The surface at issue is a shallow, mixed patch on hypoxanthine-guanine phosphoribosyltransferase from Candidatus Hepatoplasma crinochetorum, a purine-salvage enzyme. Its middle is greasy and aromatic, with F155, Y163 and I176. Acidic residues D100, D101 and D162 lie on one side, and loops carrying S71 to L74, Y130 and I151 to G154 surround it. K177, S178 and E183 extend the patch further.

Target sequence: MGTENNYLLKTIKTDQEINKAVSNLAKILNNRFNNEKVVFIIIMKGGLYLGLDLARKCKFDIAFDFIYSNSYYLNKKLNKPKITYKKTIDLKNENIIIIDDLIDSGETIFKIIKILKKQKPLSISVIALYNKRRNNEFLKDIKKYICFSEIPPGFLLGYGLDYDEKYRNLNYLGIIKSNNIKE

The binder is a small helical protein. Helix 1 and the loop after it supply many of its contacts, helix 4 supplies most of the others, and R45 on helix 3 reaches the target's E183.

Starting binder sequence: NPALERILYKLHRRSNDELADKAIKLVLRYMRAGKGIKRHLRAARRFARKHPDSDAVQFYVLQLARLERSQ

Folding the sequences together gives this model.
Amino acid sequence: MGTENNYLLKTIKTDQEINKAVSNLAKILNNRFNNEKVVFIIIMKGGLYLGLDLARKCKFDIAFDFIYSNSYYLNKKLNKPKITYKKTIDLKNENIIIIDDLIDSGETIFKIIKILKKQKPLSISVIALYNKRRNNEFLKDIKKYICFSEIPPGFLLGYGLDYDEKYRNLNYLGIIKSNNIKE
Amino acid sequence: NPALERILYKLHRRSNDELADKAIKLVLRYMRAGKGIKRHLRAARRFARKHPDSDAVQFYVLQLARLERSQ
Repeated sequence: MGTENNYLLKTIKTDQEINKAVSNLAKILNNRFNNEKVVFIIIMKGGLYLGLDLARKCKFDIAFDFIYSNSYYLNKKLNKPKITYKKTIDLKNENIIIIDDLIDSGETIFKIIKILKKQKPLSISVIALYNKRRNNEFLKDIKKYICFSEIPPGFLLGYGLDYDEKYRNLNYLGIIKSNNIKE
Repeated sequence: NPALERILYKLHRRSNDELADKAIKLVLRYMRAGKGIKRHLRAARRFARKHPDSDAVQFYVLQLARLERSQ
């Protein structure tokens, strides 16, 4: 594990703060899904850490499936998400929780929800570390649970968030520091 | 320029920073106008000089400078 305020990243949510937020969310889910089975759909690879940490704190049965999503929304030619979903769990009449790292417009998650709804699940909810938008038009009718209501501005890394497959495995959330950046 | 588009997407995906988002949008305008990477980098550096304390903006300029050298 890297040291705090080292030459690369500034810590903005510690391991302890993340653990507390995930524990609080697990308590909410334990009350909602008492004695039920839930399928966690983890959006790979950013949702991996949150999804697994949350599952280990829940007291109901959890099955897992995984979806890969690739979207280049800054370029309109590549503005459609490519969704890779190799189903291993039957979702008919199941409670579904989709887990991602960050929510922006919610368009990609909405398209995933449409795909999952074809299996006629009982319910669909969304969990993320942070919602970058105050309002997600695409997800207006979807129950959302967000770990952190506020995050300081910066370029976010850690706890599932990578840059070129680096920093993903940090147990904290950080931002890039300019005092160690060289051209 | 596919490499430039990938860098801009990666940076935007991880950004929770209004100044970095403005810098990305500036470069998108240059890309739509057909400007070369040197002009993108010059514009980004000009923006970054106005915001020396923004770690996100400085990191963004670094990624553009690295891309320019690799082309």

Both the structures and the outcomes here are computed, not measured, so every binding effect below is a prediction drawn from models. Each mutant is compared with the running best, which at first is the starting binder.

What is the expected binding outcome of R13Q, a swap on helix 1 of the binder?
Result: Probably diminished binding, by a plain margin; the running best stays as it is. The binder's R13 forms salt bridges with the target's D100 and D101, and its side chain hydrogen-bonds to the backbone of L102. The model finds no dependable placement for Q13, so its new contacts cannot be read. A likely reason for the loss is charge: glutamine is neutral and cannot form a salt bridge with the two aspartates.

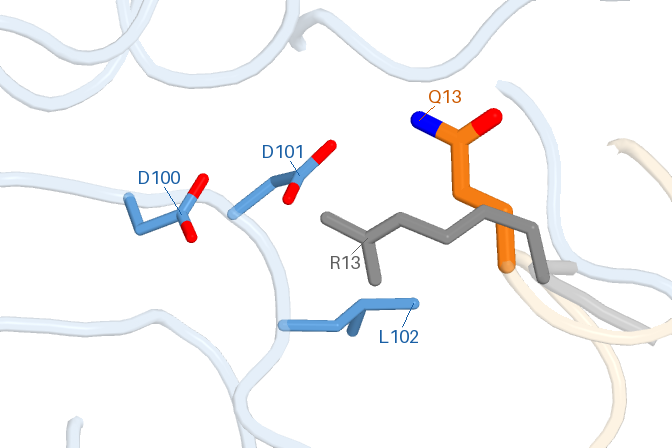
Close-up of R13Q, with the old side chain in gray, the new one in orange and the target's D100, D101 and L102 in blue. Here and below, any dashes link polar atoms that lie close in one sampled model; some don't hold up in repeat predictions, and the text doesn't count them.

Will S15R/F59L, one swap in the loop after helix 1 and one on helix 4, let the binder engage the target more strongly?
Result: No, much less strongly, by prediction; the double mutant is not carried forward. In the running best, S15 gives a backbone hydrogen bond to the target's K132, while F59 rests against F155, Y163 and I176. With both swaps the modelled complex is too uncertain to show what replaces these contacts. Losing an aromatic ring from a greasy, aromatic patch may contribute, but so may a new positive charge near K132. The pair cannot be separated here.

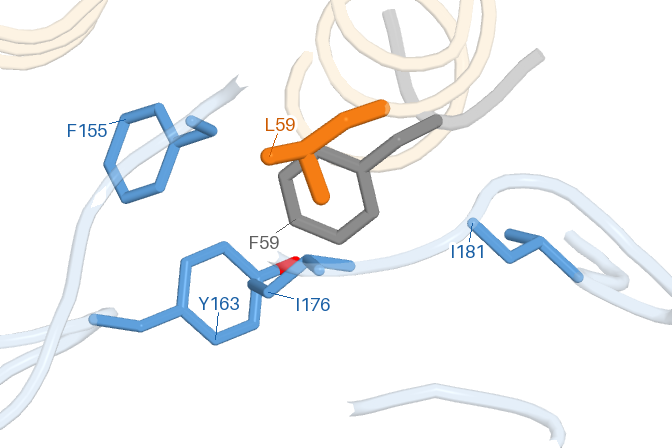
Close-up of F59L beside the target's F155, Y163, I176 and I181.

Does D55G, on helix 4, compromise recognition of the target?
Result: No, recognition is predicted to be about the same, and the running best is kept. D55 touches the target's K177 and S178 and hydrogen-bonds through its side chain to the backbone of S178. G55 has no side chain to do this and only grazes F155, Y163 and I176. Elsewhere, N16 gains contact with P153 and a hydrogen bond to the backbone of G154, while R6 loses its packing on Y72. These gains may offset the losses, though that is only an inference.

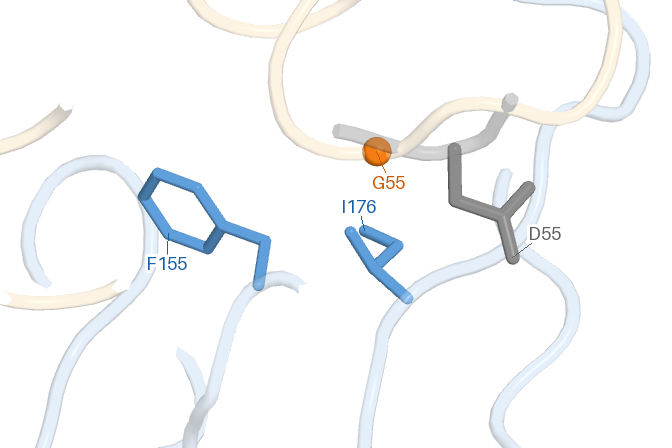
Close-up of D55G, with the old binder laid onto the new pose and the target's F155 and I176 drawn.

What is the expected binding outcome of D55Q, at the same helix 4 position?
Result: Probably diminished binding, plainly so; D55 remains in the running best. The contacts at stake are again those with the target's K177 and S178, but this time the model does not settle on a trustworthy arrangement for the new residue. Missing charge alone is a poor explanation, since glycine lacks it too and holds about level. The longer glutamine side chain may simply be harder to accommodate.

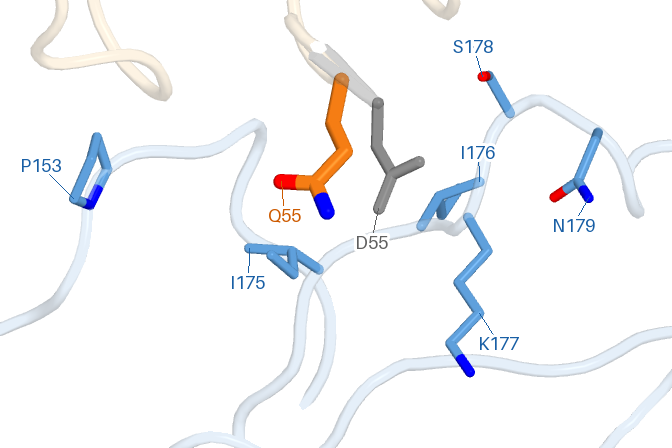
Close-up of D55Q near the target's P153, I175, I176, K177, S178 and N179.

Will H12F, on helix 1, let the binder engage the target more strongly?
Result: No, about as strongly, by prediction, so the running best does not change. H12 leans on the target's L74 and gives a backbone hydrogen bond to K132. F12 keeps the backbone bond but loses the L74 contact, while N16 picks up packing on P153. The preserved backbone bond, which does not depend on the side chain's chemistry, may help explain why so little changes.

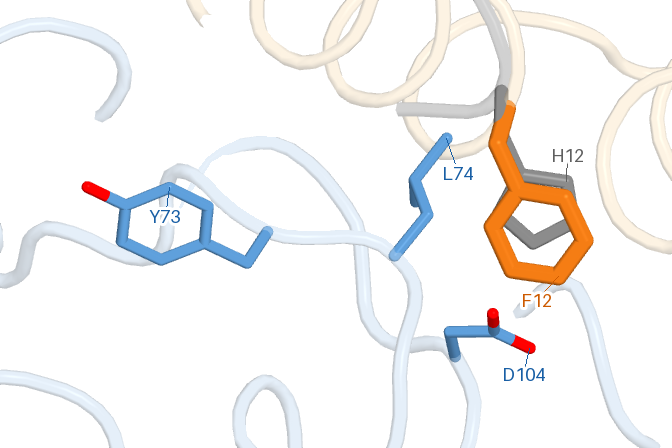
Close-up of H12F near the target's Y73, L74 and D104.

Does L11Y/A56L, pairing a helix 1 swap with one on helix 4, compromise recognition of the target?
Result: Yes, recognition is predicted to be badly compromised, and neither swap is carried forward. L11 packs against the target's F155 and Y163, and A56 lies lightly against G154 and F155. The double mutant yields no reliable picture of the new contacts. Both swaps add bulk close to F155, so crowding is a possible cause, but nothing here shows which one does the harm.

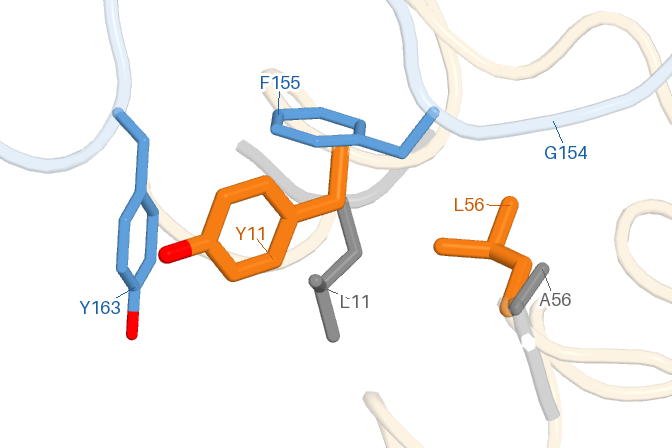
Close-up of L11Y and A56L beside the target's G154, F155 and Y163.

What is the expected binding outcome of Q63N, on helix 4?
Result: Probably diminished binding, by a plain margin; Q63 stays in the running best. Q63 both packs on the target's Y163 and hydrogen-bonds to it. Asparagine carries the same amide group on a shorter side chain, so reach is the likely difference. The model is too unsure of N63's position to confirm that directly.

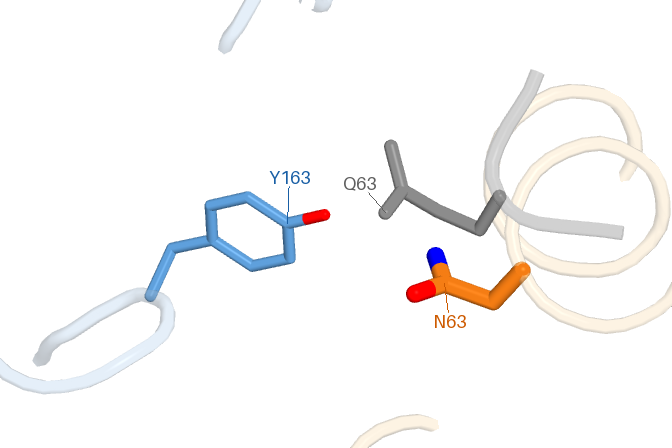
Close-up of Q63N beside the target's Y163.

Will R14Q, at the end of helix 1, let the binder engage the target more strongly?
Result: Yes, more strongly, by prediction, and plainly so; R14Q becomes the running best. R14 has a salt bridge with the target's D162, but its positive charge also sits near R168. Q14 gives up both, keeps its packing on F155 and L161, and hydrogen-bonds through its side chain to the backbones of L156 and D162. Relief from the like charge at R168 may outweigh the lost salt bridge.

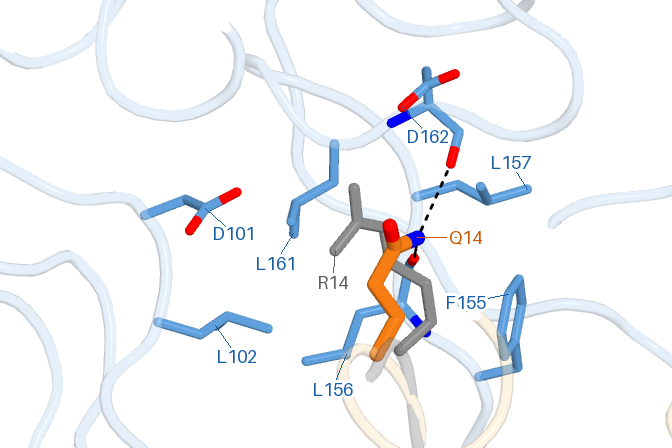
Close-up of R14Q among the target's D101, L102, F155, L156, L157, L161 and D162.

Does F59Y, on helix 4 of the new running best, compromise recognition of the target?
Result: Yes, recognition is predicted to be severely compromised; F59 is kept. F59 packs on the target's Y7, F155, Y163 and I176. Y59 holds on to F155 and Y163 but loses Y7 and I176, and the binder's L11 and Q63 each lose a packing contact as well. Tyrosine is still aromatic, so its added polar hydroxyl is the likelier problem in this greasy patch.

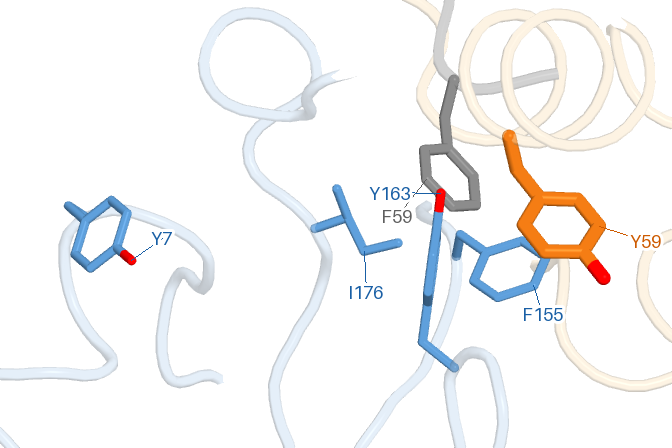
Close-up of F59Y with the target's Y7, F155, Y163 and I176.

What is the expected binding outcome of N16Y, in the loop after helix 1?
Result: Probably much diminished binding; N16 remains in the running best. The N16 side chain hydrogen-bonds to the backbones of the target's I151 and P152 and packs on Y130 and P153. Y16 loses all of these, keeping only the backbone-to-backbone bond with G154. The small amide seems to suit this spot, where a large ring cannot replace its hydrogen bonds.

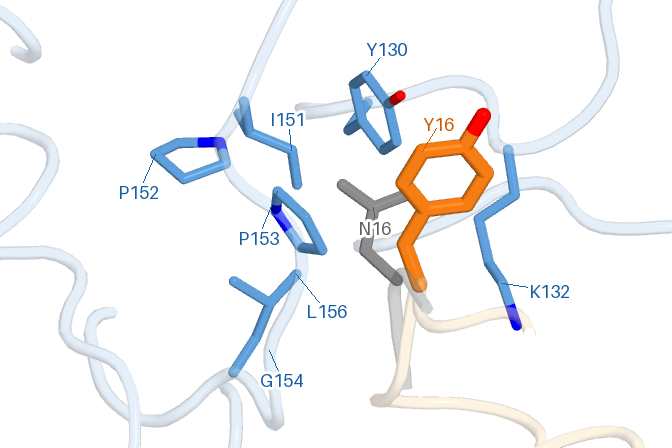
Close-up of N16Y among the target's Y130, K132, I151, P152, P153, G154 and L156.

Will Q14D/L41K, one swap on helix 1 and one on helix 3, let the binder engage the target more strongly?
Result: No, far less strongly, by prediction, and Q14 and L41 both stay. Q14 packs on the target's F155 and L161 and bonds to the backbones of L156 and D162; L41 has no steady contact with the target. The new contacts cannot be read with any confidence. A negative charge at position 14 would sit near the target's D162 and may be repelled, but L41K could also be responsible.

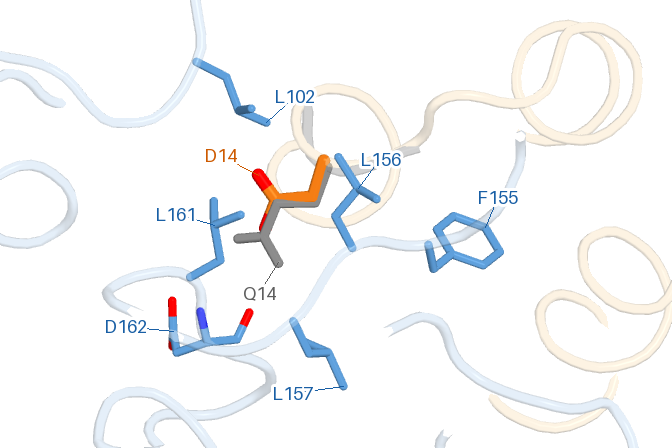
Close-up of Q14D near the target's L102, F155, L156, L157, L161 and D162.

Does L8M/L11F, two swaps on helix 1, compromise recognition of the target?
Result: No, recognition is predicted to improve plainly, and the double mutant becomes the running best. L11 packs on the target's F155 alone; F11 covers both F155 and Y163. Meanwhile M8 touches L74 more lightly than L8 does, and the binder's L62 gains contact with Y7. An aromatic, nonpolar ring suits the F155 and Y163 patch, which makes L11F a plausible contributor, but the swaps are not tested apart.

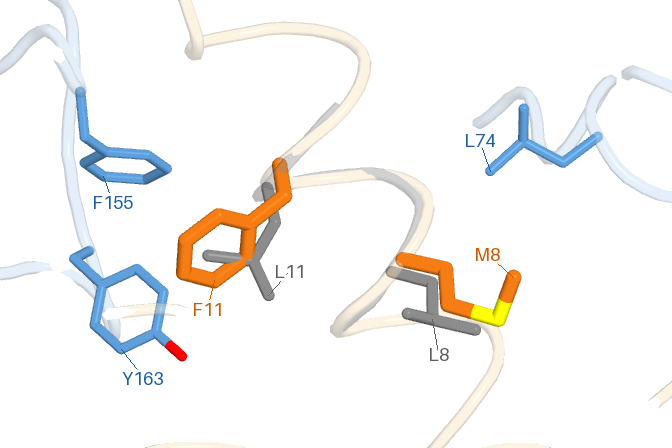
Close-up of L11F and L8M with the target's L74, F155 and Y163.

What is the expected binding outcome of H40A, on helix 3?
Result: Probably improved binding, by a plain margin; H40A joins the running best. Neither H40 nor A40 has a steady contact with the target, and the only listed change is a loss, that of L28's packing on L74. The contacts therefore do not explain the gain.

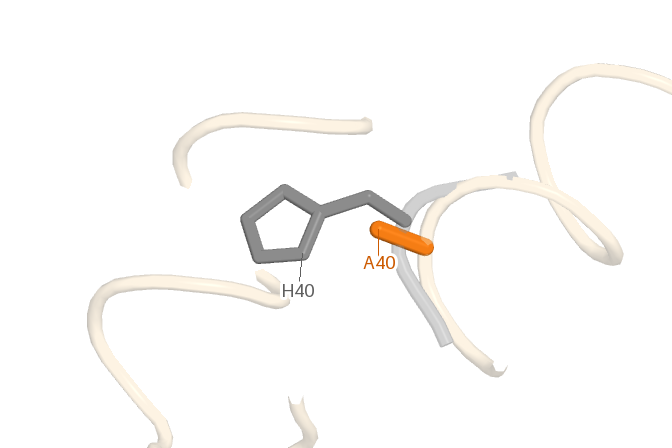
Close-up of H40A, with no target residue near enough to be drawn.

Will D17Y, in the loop after helix 1, let the binder engage the target more strongly?
Result: No, far less strongly, by prediction; D17 is retained. D17 only brushes the target's P153 and G154, whereas Y17 packs properly on P153. Away from the swap, the binder's Y9 loses its contact with Y73. That seems a small change beside so large a drop, so the contacts leave the result mostly unexplained. More contact at one residue need not mean a better mutant.

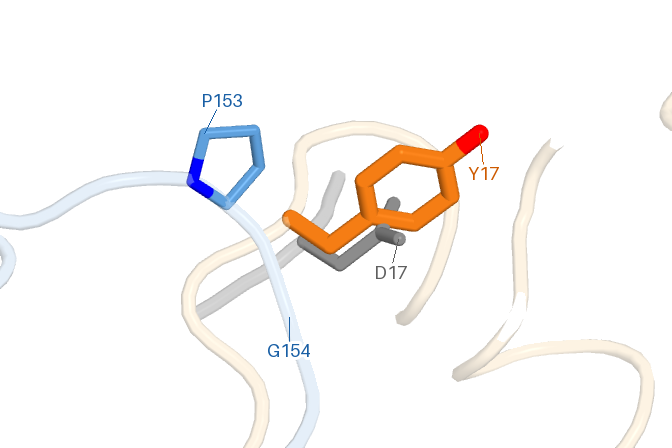
Close-up of D17Y beside the target's P153 and G154.

Does D21E, on helix 2, compromise recognition of the target?
Result: No, recognition is predicted to be essentially unaffected, and the running best stands. Neither D21 nor E21 holds a steady contact with the target. Around them, L28 regains packing on L74 while Y9 loses Y73. The swap keeps the negative charge and acts away from the interface, which fits the small effect.

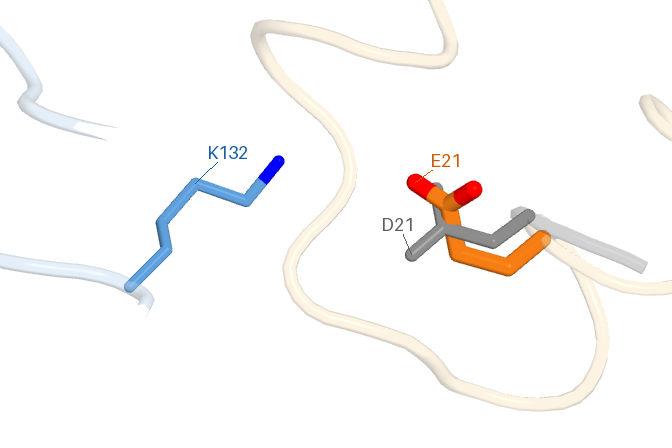
Close-up of D21E, with the target's K132 drawn.

The overall best is thus the starting binder with L8M, L11F, R14Q and H40A, predicted to be far better than the start.

Final binder sequence: NPALERIMYKFHRQSNDELADKAIKLVLRYMRAGKGIKRALRAARRFARKHPDSDAVQFYVLQLARLERSQ

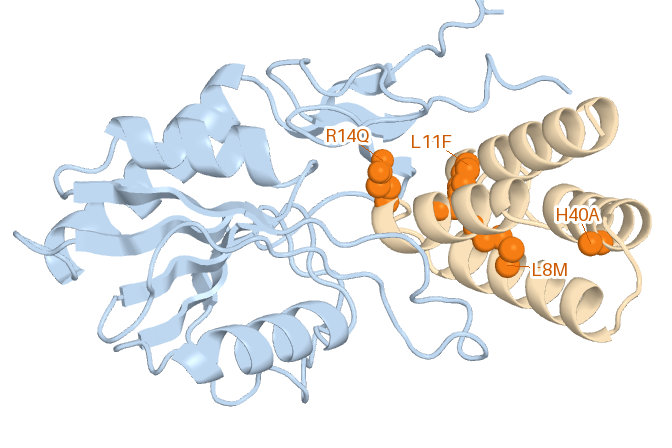
The whole final complex, with the target in pale blue, the binder in pale orange and the side chains that differ from the start as orange spheres.

What does this target want from a binder? The predictions favor a nonpolar aromatic core: phenylalanine at 59, where tyrosine fares far worse, and probably phenylalanine at 11, though that swap is tested only alongside L8M. Around the core, they favor a positive charge at 13 for the target's D100 and D101, and a neutral amide at 14, near both D162 and R168. Aspartate at 14 looks risky, but its test also includes L41K. Position 16 favors asparagine, whose side chain reaches the backbones of I151 and P152, and position 63 favors the longer glutamine to meet Y163. Position 55 tolerates glycine but not glutamine, while position 12 accepts histidine or phenylalanine about equally. The predictions advise against tyrosine at 16, 17 or 59, and against assuming that a larger side chain helps. H40A is a reminder that a swap outside the interface can matter for reasons the contacts do not show.